Biochemist: The target is a DUF3574 domain-containing protein from Alphaproteobacteria, possibly just one domain of it: MNEQMIKLPPCRFWLAAVTAIFAAGRLPDAPAYAAVEACPAGTGQFTEYRVYFGRNRADAEVVSDKAWDAFRANEITPRFPAGLTVLDAAGQWRDSAGTIVSEKSKLVVILTRIDDAGLPRTDQVVQAYKKMFAQEAVLQTVATVCASF

The starting design is a 66-residue minibinder: EEIEFFPMKNMTLEDLLDMFDYDPKDGEVIEEDDYTIYIFYSEKLGRYIIFVYSKKEKMFYLAFKN

Folding the sequences together gives this model.
């Protein structure tokens, strides 16, 4: 239920185009519906979540390594026991004063099966992190990937 | 203004103090029949941080108040 539901248009949308192509005796490549493309043999389709957890508030670190480990253990791992990957990262941006600032962060990568609704669970993690560490924003990206194990 | 509680399984008071870098002497402690409540103000986070120890469940809950 959490995946983007890409619904094909009704058949009438394709009826005129398909009829004209078959009448001409040619079959051009159809436009790709990338969200529903089959994965290559030996791989399966998964939803990938990348969540970027900044460790600063203003100019000070508020999420120590101990705080991170406690948060991961209590808020992330229980929601994604099948697996997750944590990477050390550094983010950089221009603040509203025009200054380039940087911040240590943790990047969490989670893959779920398409039928396993991960987005509500990652949203719960993001909201918890914002409340515990007074964070204004947490970047999350969602993508469909082909993966094998 | 609803206060959300976050269960903190397998965490001691020392672990929670370390998580937020607090000296226990700086907080207020409220003892109730079923709970012990620790309240700290965080200058870094700009809010109150609350540890609720449930004596029945033998675990902490974490909460925050502006």

Where does it sit?

Structural biologist: On a largely helical surface. One stretch of the target runs from Lys66 to Glu75, and another supplies Ala128, Lys131, Met132 and Phe133, with loop residues such as Arg57, Val62 and Ala134 alongside. Every structure and outcome here is computed, with nothing measured. Each trial mutates the best binder so far, the incumbent, and is compared with it.

Biochemist: Trial 1 is L62I. The binder's Leu62, on strand 5, lies against the target's Met132. What happens?

Structural biologist: It ranks about level, so the incumbent stays. Ile62 still touches Met132, though the binder's Met19 loses the target's Phe133. Either hydrophobic isomer seems to serve.

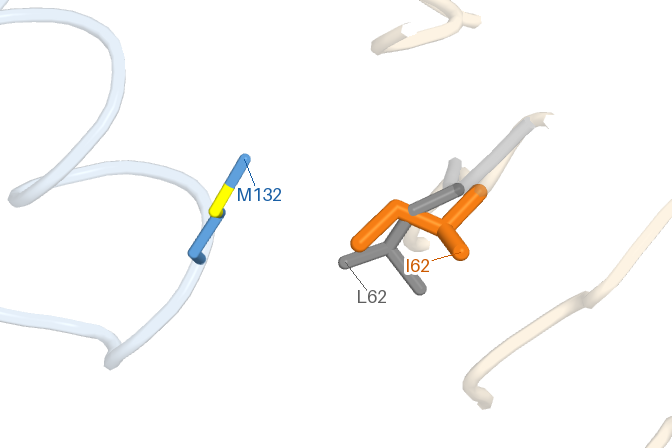
L62I beside the target's Met132, with the old side chain gray, the new one orange and target residues blue. In every panel, a dashed line is a polar contact in that particular model; the text goes by what most predictions agree on, which may be fewer bonds.

Biochemist: Trial 2, E4Q, neutralizes a loop glutamate that forms a salt bridge with the target's Lys131.

Structural biologist: The ranking is essentially unchanged, and the mutation isn't kept. Gln4 has no stable contact with the target, so that bridge probably contributes little.

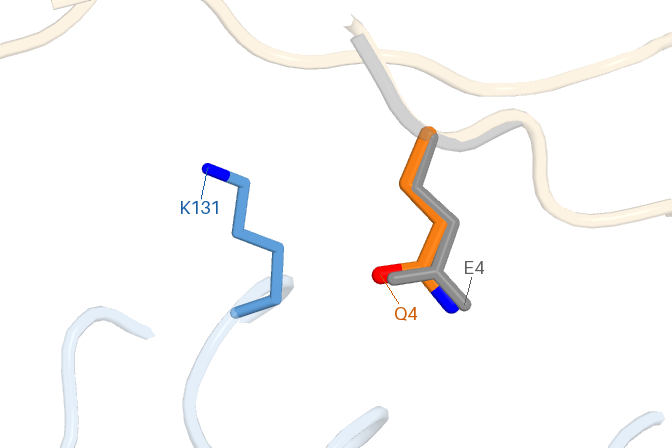
E4Q with the target's Lys131.

Biochemist: Trial 3 pairs M8F with F20I. Met8, on strand 1, touches the target's Asn74, and Phe20, on helix 1, meets its Phe133.

Structural biologist: The pair ranks lower and is dropped. The binder can't be placed reliably, so I have no new contacts to read. Losing an aromatic pairing might hurt, but either mutation could be responsible.

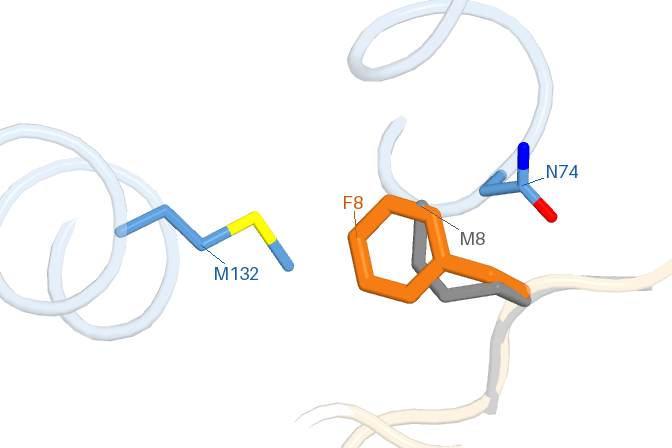
M8F near the target's Asn74 and Met132, with the variant laid onto the earlier design's pose.

Biochemist: Trial 4 combines L45I and R47D. Leu45, in a loop, nestles against the target's Val62, Phe133 and Ala134. Arg47, on strand 4, hydrogen-bonds to the target's Lys131 backbone and touches Ala134.

Structural biologist: It ranks lower and is discarded. The predicted placement is uncertain. Aspartate can't donate arginine's hydrogen bond, and isoleucine branches closer to the backbone than leucine, so both are plausible causes.

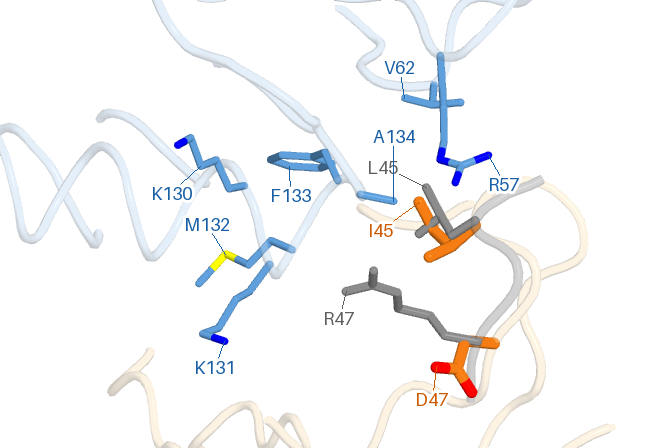
L45I and R47D with the target's Arg57, Val62 and Lys130 through Ala134.

Biochemist: Trial 5 is M8L with L45Y, changing the methionine by the target's Asn74 and the leucine by its Val62, Phe133 and Ala134.

Structural biologist: That ranks far lower, leaving the incumbent in place. No dependable binding arrangement emerges. Tyrosine may be too bulky for the leucine's niche, but I can't exclude an effect of Leu8.

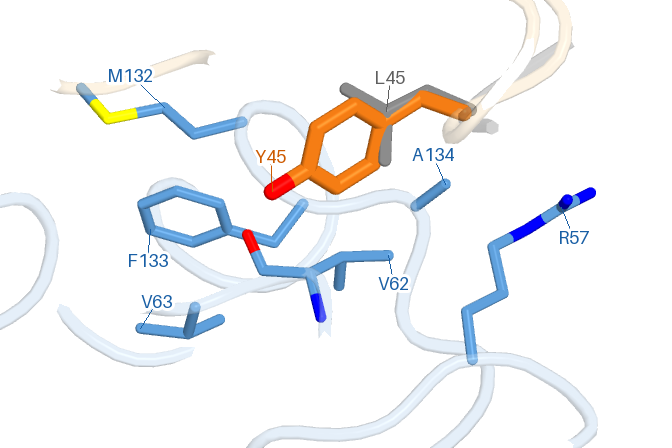
L45Y near the target's Arg57, Val62, Phe133 and Ala134, with the variant laid onto the earlier design's pose.

Biochemist: Trial 6 puts L45Y together with F20L. Both original residues touch the target's Phe133.

Structural biologist: This also ranks far lower and is set aside, again without a trustworthy pose. Tyr45 is common to both large drops, which makes it the suspect, although it hasn't appeared alone.

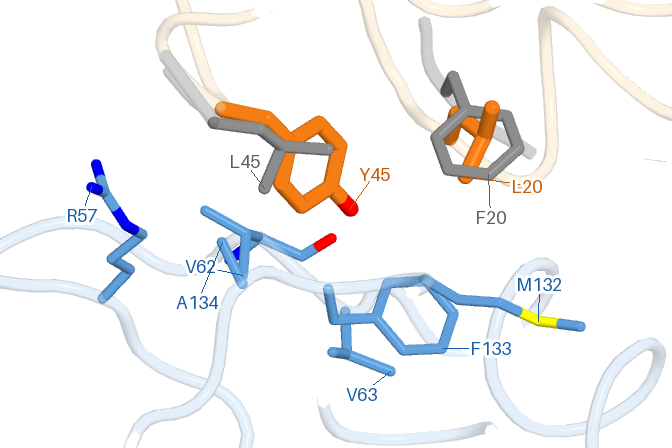
L45Y and F20L near the target's Val62, Phe133 and Ala134, with the variant laid onto the earlier design's pose.

Biochemist: Trial 7 is M8W, replacing the methionine that rests on the target's Asn74.

Structural biologist: It ranks far higher and becomes the incumbent. Trp8 spreads across the target's Ala70, Phe71, Asn74, Glu75 and Met132, and hydrogen-bonds to Glu75. The binder's Leu62 loses Met132. The broad indole probably fills space between the helices that methionine leaves open, while its NH suits the carboxylate.

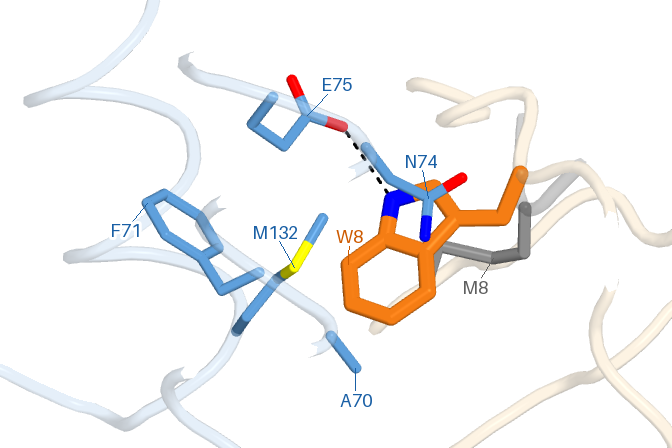
M8W with the target's Ala70, Phe71, Asn74, Glu75 and Met132.

Biochemist: Trial 8 is K44Q. This loop lysine touches the target's Val62 and hydrogen-bonds through its backbone to Arg57.

Structural biologist: It's effectively a tie, so Lys44 stays. Gln44 preserves both interactions and adds a hydrogen bond to the target's Glu61 backbone. Neither that bond nor the lysine's charge appears decisive.

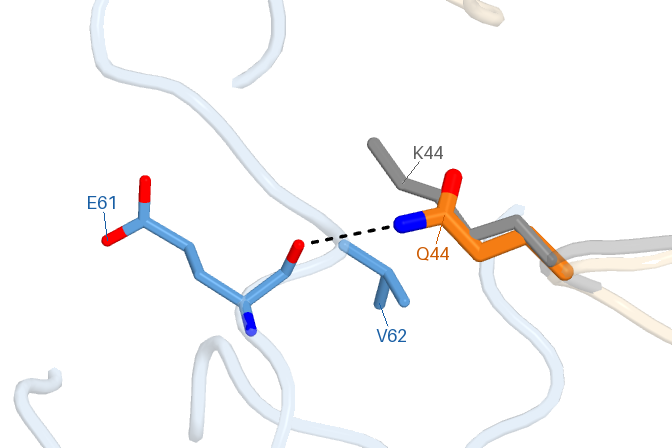
K44Q with the target's Glu61 and Val62.

Biochemist: In trial 9, F6A removes a ring on strand 1 that lies against the target's Ala128, Lys131 and Met132.

Structural biologist: The variant ranks far lower and is rejected. Ala6 makes only a backbone hydrogen bond to the target's Glu75, while the binder's Phe20 picks up Met132. A methyl group presumably can't replace the ring's hydrophobic coverage.

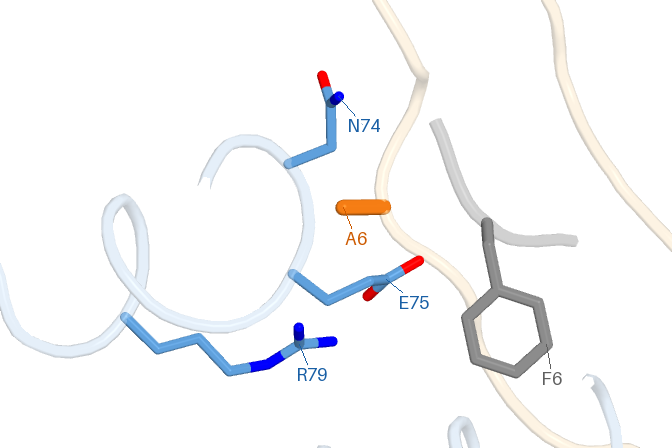
F6A near the target's Asn74, Glu75 and Arg79, with the old binder laid onto the new pose.

Biochemist: Trial 10, E4D, shortens the acid paired with the target's Lys131.

Structural biologist: There's no real change in rank, and Glu4 remains. Asp4 keeps the salt bridge. Together with the glutamine result, that suggests a tolerant position.

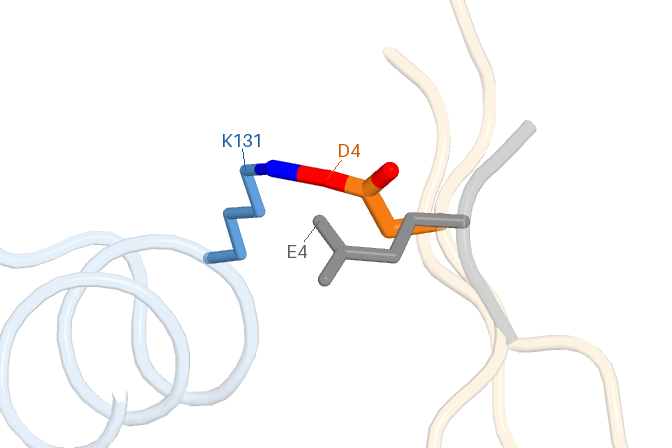
E4D with the target's Lys131.

Biochemist: Trial 11 brings W8Q and D18E. Trp8 covers the patch around the target's Phe71 and bonds to Glu75. Asp18, on helix 1, forms a salt bridge with the target's Lys66.

Structural biologist: It ranks far lower, and neither is kept. The binder shifts: Gln8 touches only Asn74, Glu18 meets Lys66 without the bridge, and Phe20 loses the target's Phe133. Given trial 7, I suspect the missing indole, but Glu18 may contribute.

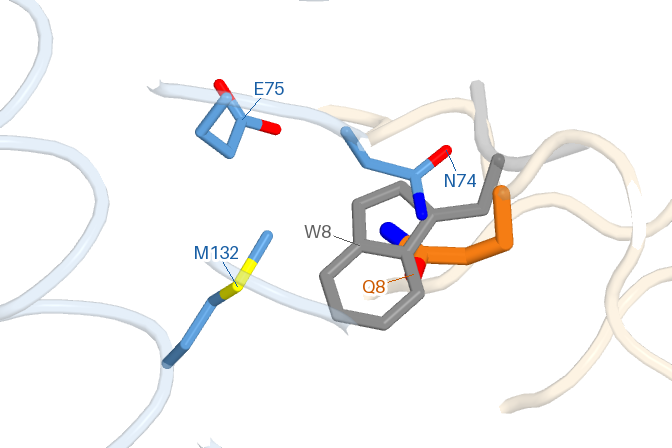
W8Q near the target's Asn74, Glu75 and Met132, with the old binder laid onto the new pose.

Biochemist: Trial 12 is F64K. Phe64, on strand 5, sits against the target's Lys131 and Met132.

Structural biologist: Lysine ranks far lower, so phenylalanine stays. The prediction can't settle on a pose. Removing a ring from Met132 and putting a positive charge near Lys131 could both be costly.

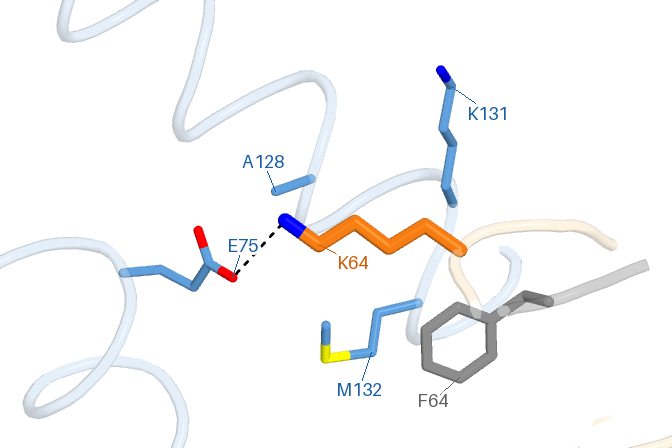
F64K with the target's Glu75, Ala128, Lys131 and Met132.

Biochemist: Trial 13 makes D15E and M19F on helix 1. In the incumbent, Asp15 forms a salt bridge with the target's Lys66, and Met19 touches its Ala67 and Ala70.

Structural biologist: The combination ranks lower and is dropped. Glu15 has no lasting target contact, while Phe19 keeps both alanines and reaches Lys66. The lost bridge or the stiffer ring could explain it, and this trial can't separate them.

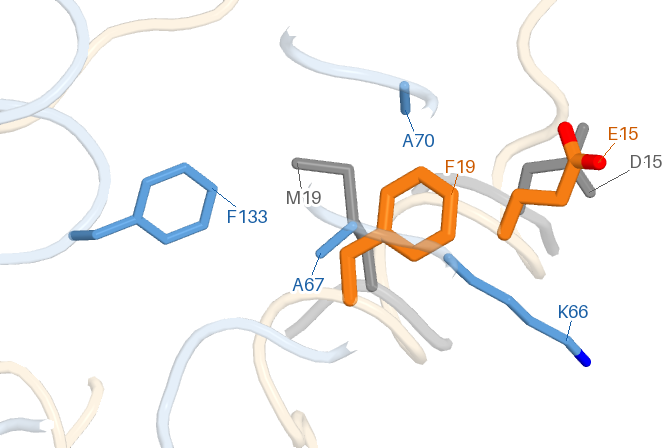
M19F and D15E with the target's Lys66, Ala67, Ala70 and Phe133.

Biochemist: Trial 14, R47E, reverses the charge of the residue that bonds to the target's Lys131 backbone and touches Ala134.

Structural biologist: It ranks far lower and isn't kept. Glu47 only grazes those residues. The binder's Phe20 and Leu62 gain the target's Met132, and its Asn66 bonds to Lys131, without making up the loss. Backbone carbonyls near a helix end favor hydrogen-bond donors, so a carboxylate is probably a poor partner.

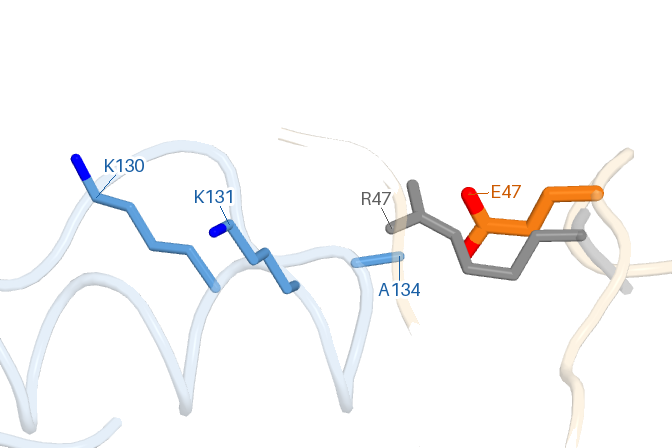
R47E with the target's Lys130, Lys131 and Ala134.

Biochemist: Trial 15 is W8Y, exchanging aromatics where the indole touches the target's Ala70, Phe71, Asn74, Glu75 and Met132.

Structural biologist: Tyrosine ranks far lower, and Trp8 stays. Tyr8 retains Asn74, Met132 and the hydrogen bond to Glu75, but loses Ala70 and Phe71, although the binder's Met19 now reaches Phe71. So the hydrogen bond seems insufficient without the indole's breadth.

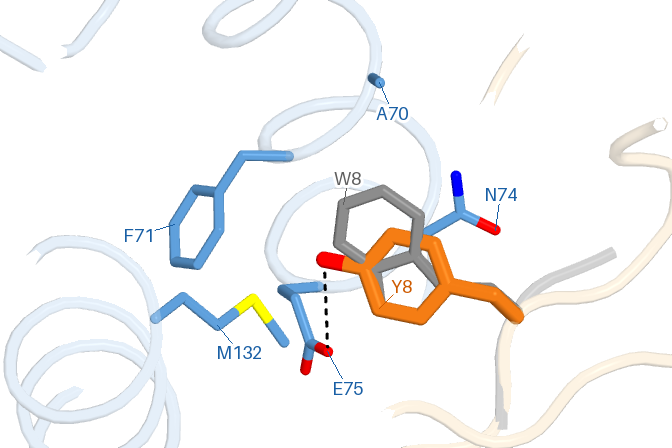
W8Y with the target's Ala70, Phe71, Asn74, Glu75 and Met132.

Biochemist: Trial 16 joins Y35K and R47Q. Tyr35, on strand 3, has no regular target contact. Arg47 has its bond to the target's Lys131 backbone and its contact with Ala134.

Structural biologist: This ranks higher, and both mutations enter the incumbent. Gln47 hydrogen-bonds to the backbones of the target's Lys131 and Met132, and the binder's Leu45 gains a backbone bond to Arg57. Lys35 makes no stable target contact. A neutral amide may suit that helix end well, but I can't credit either mutation alone.

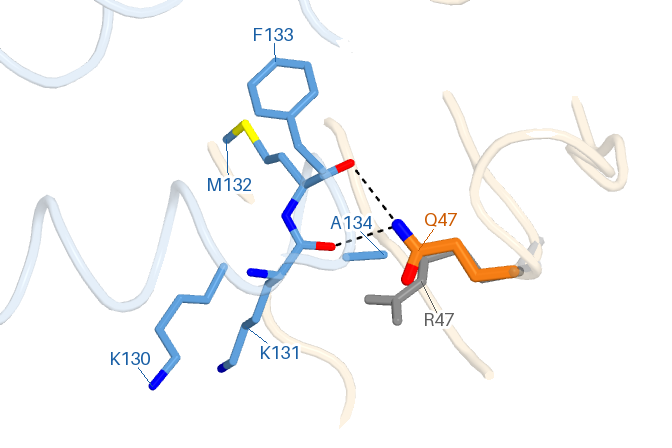
R47Q with the target's Lys130 through Ala134.

Biochemist: Trial 17 is E43D with F64R. Glu43, in a loop, has no consistent target contact, while Phe64 lies on the target's Lys131 and Met132.

Structural biologist: Ranking far lower, it leaves the incumbent unchanged. Asp43 finds no steady partner. Arg64 bridges to the target's Glu75 and touches Ala128 and Lys131, but leaves Met132 and approaches the positive Arg79. The binder's Leu62 gains Met132, while Glu4 loses its bridge and Phe6 loses Ala128 and Lys131. Given the lysine result, Arg64 is the likelier cause.

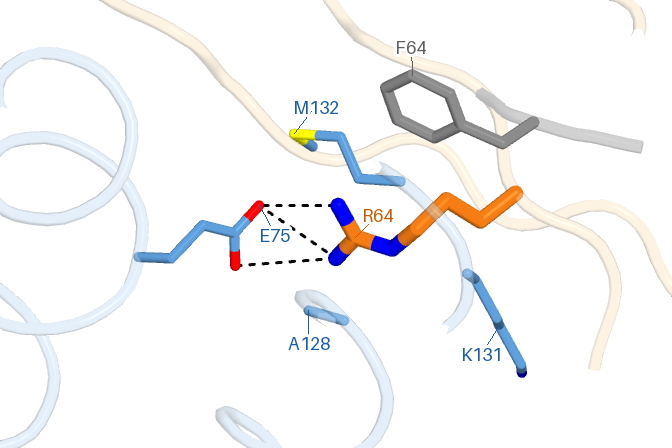
F64R near the target's Glu75, Ala128, Lys131 and Met132, with the old binder laid onto the new pose.

Biochemist: Trial 18 is Y22L, at a loop residue with no persistent target contact.

Structural biologist: It ranks higher and is carried forward. Leu22 has no such contact either, so the interface doesn't explain the gain. An effect on the binder's own fold is possible, but that's conjecture.

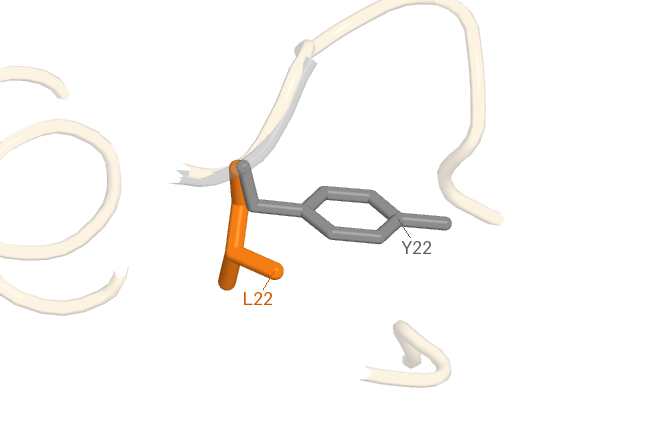
Y22L, with no target residue close enough to be drawn.

Biochemist: Trial 19 combines Q47W and F64T. Gln47 bonds to the backbones of the target's Lys131 and Met132, and Phe64 rests against the same residues.

Structural biologist: It ranks lower and is rejected. Trp47 touches the target's Lys131 and Ala134 without those bonds. Thr64 bonds to the Lys131 backbone and touches Met132. The binder's Leu62 gains Met132, while Lys44 loses its bond to Arg57. Giving up either the amide or the phenyl ring could account for the drop.

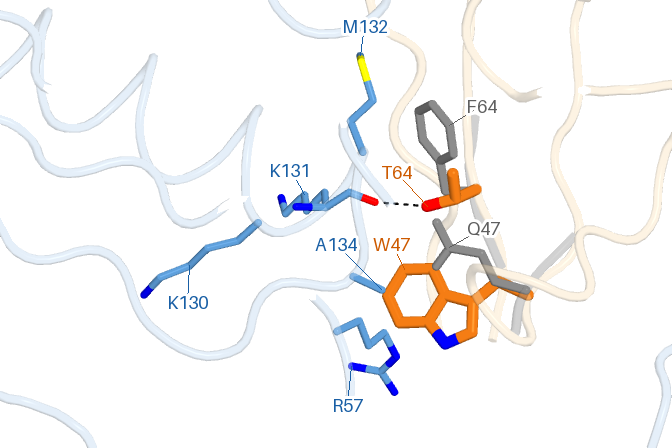
Q47W and F64T near the target's Arg57, Lys131, Met132 and Ala134, with the old binder laid onto the new pose.

Biochemist: Which design is best overall?

Structural biologist: The one from trial 18, carrying M8W, Y22L, Y35K and R47Q. It ranks far higher than the start, and its predicted interface is confident. Its sequence is: EEIEFFPWKNMTLEDLLDMFDLDPKDGEVIEEDDKTIYIFYSEKLGQYIIFVYSKKEKMFYLAFKN

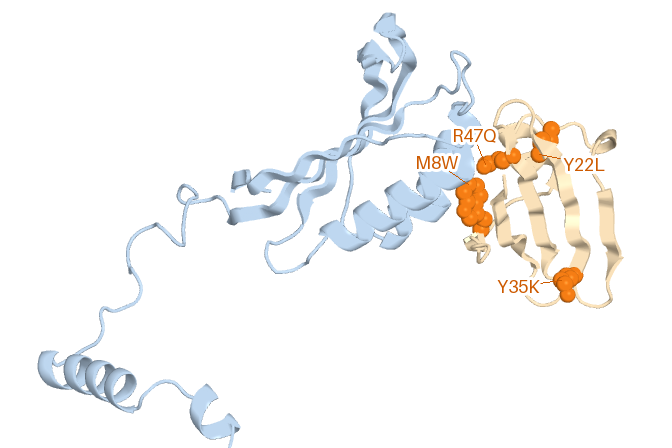
The final complex, with the target pale blue, the binder pale orange and side chains that differ from the start as orange spheres.

Biochemist: So what does this target want from a binder?

Structural biologist: The predictions favor aromatic coverage around the target's Met132. The clearest preference is tryptophan at binder position 8, reaching the target's Ala70 and Phe71 while bonding to Glu75. Phenylalanines at 6 and 64 cover its Lys131 and Met132. Position 47 appears to want a hydrogen-bond donor for the target backbone, with glutamine in the best design.

The binder's Met19, Phe20 and Leu45 supply hydrophobic contact with the target's Phe133, and Asp15 and Asp18 pair with its Lys66. The evidence for keeping these is weaker, since they change only in double mutants. Leu22 is favored for unclear reasons, while positions 4, 44 and 62 tolerate the modest changes tried.

The predictions argue against smaller side chains at 6 or 8, an acid at 47, a positive charge at 64 and probably tyrosine at 45. At this site, extra polar contacts don't appear to make up for lost aromatic packing.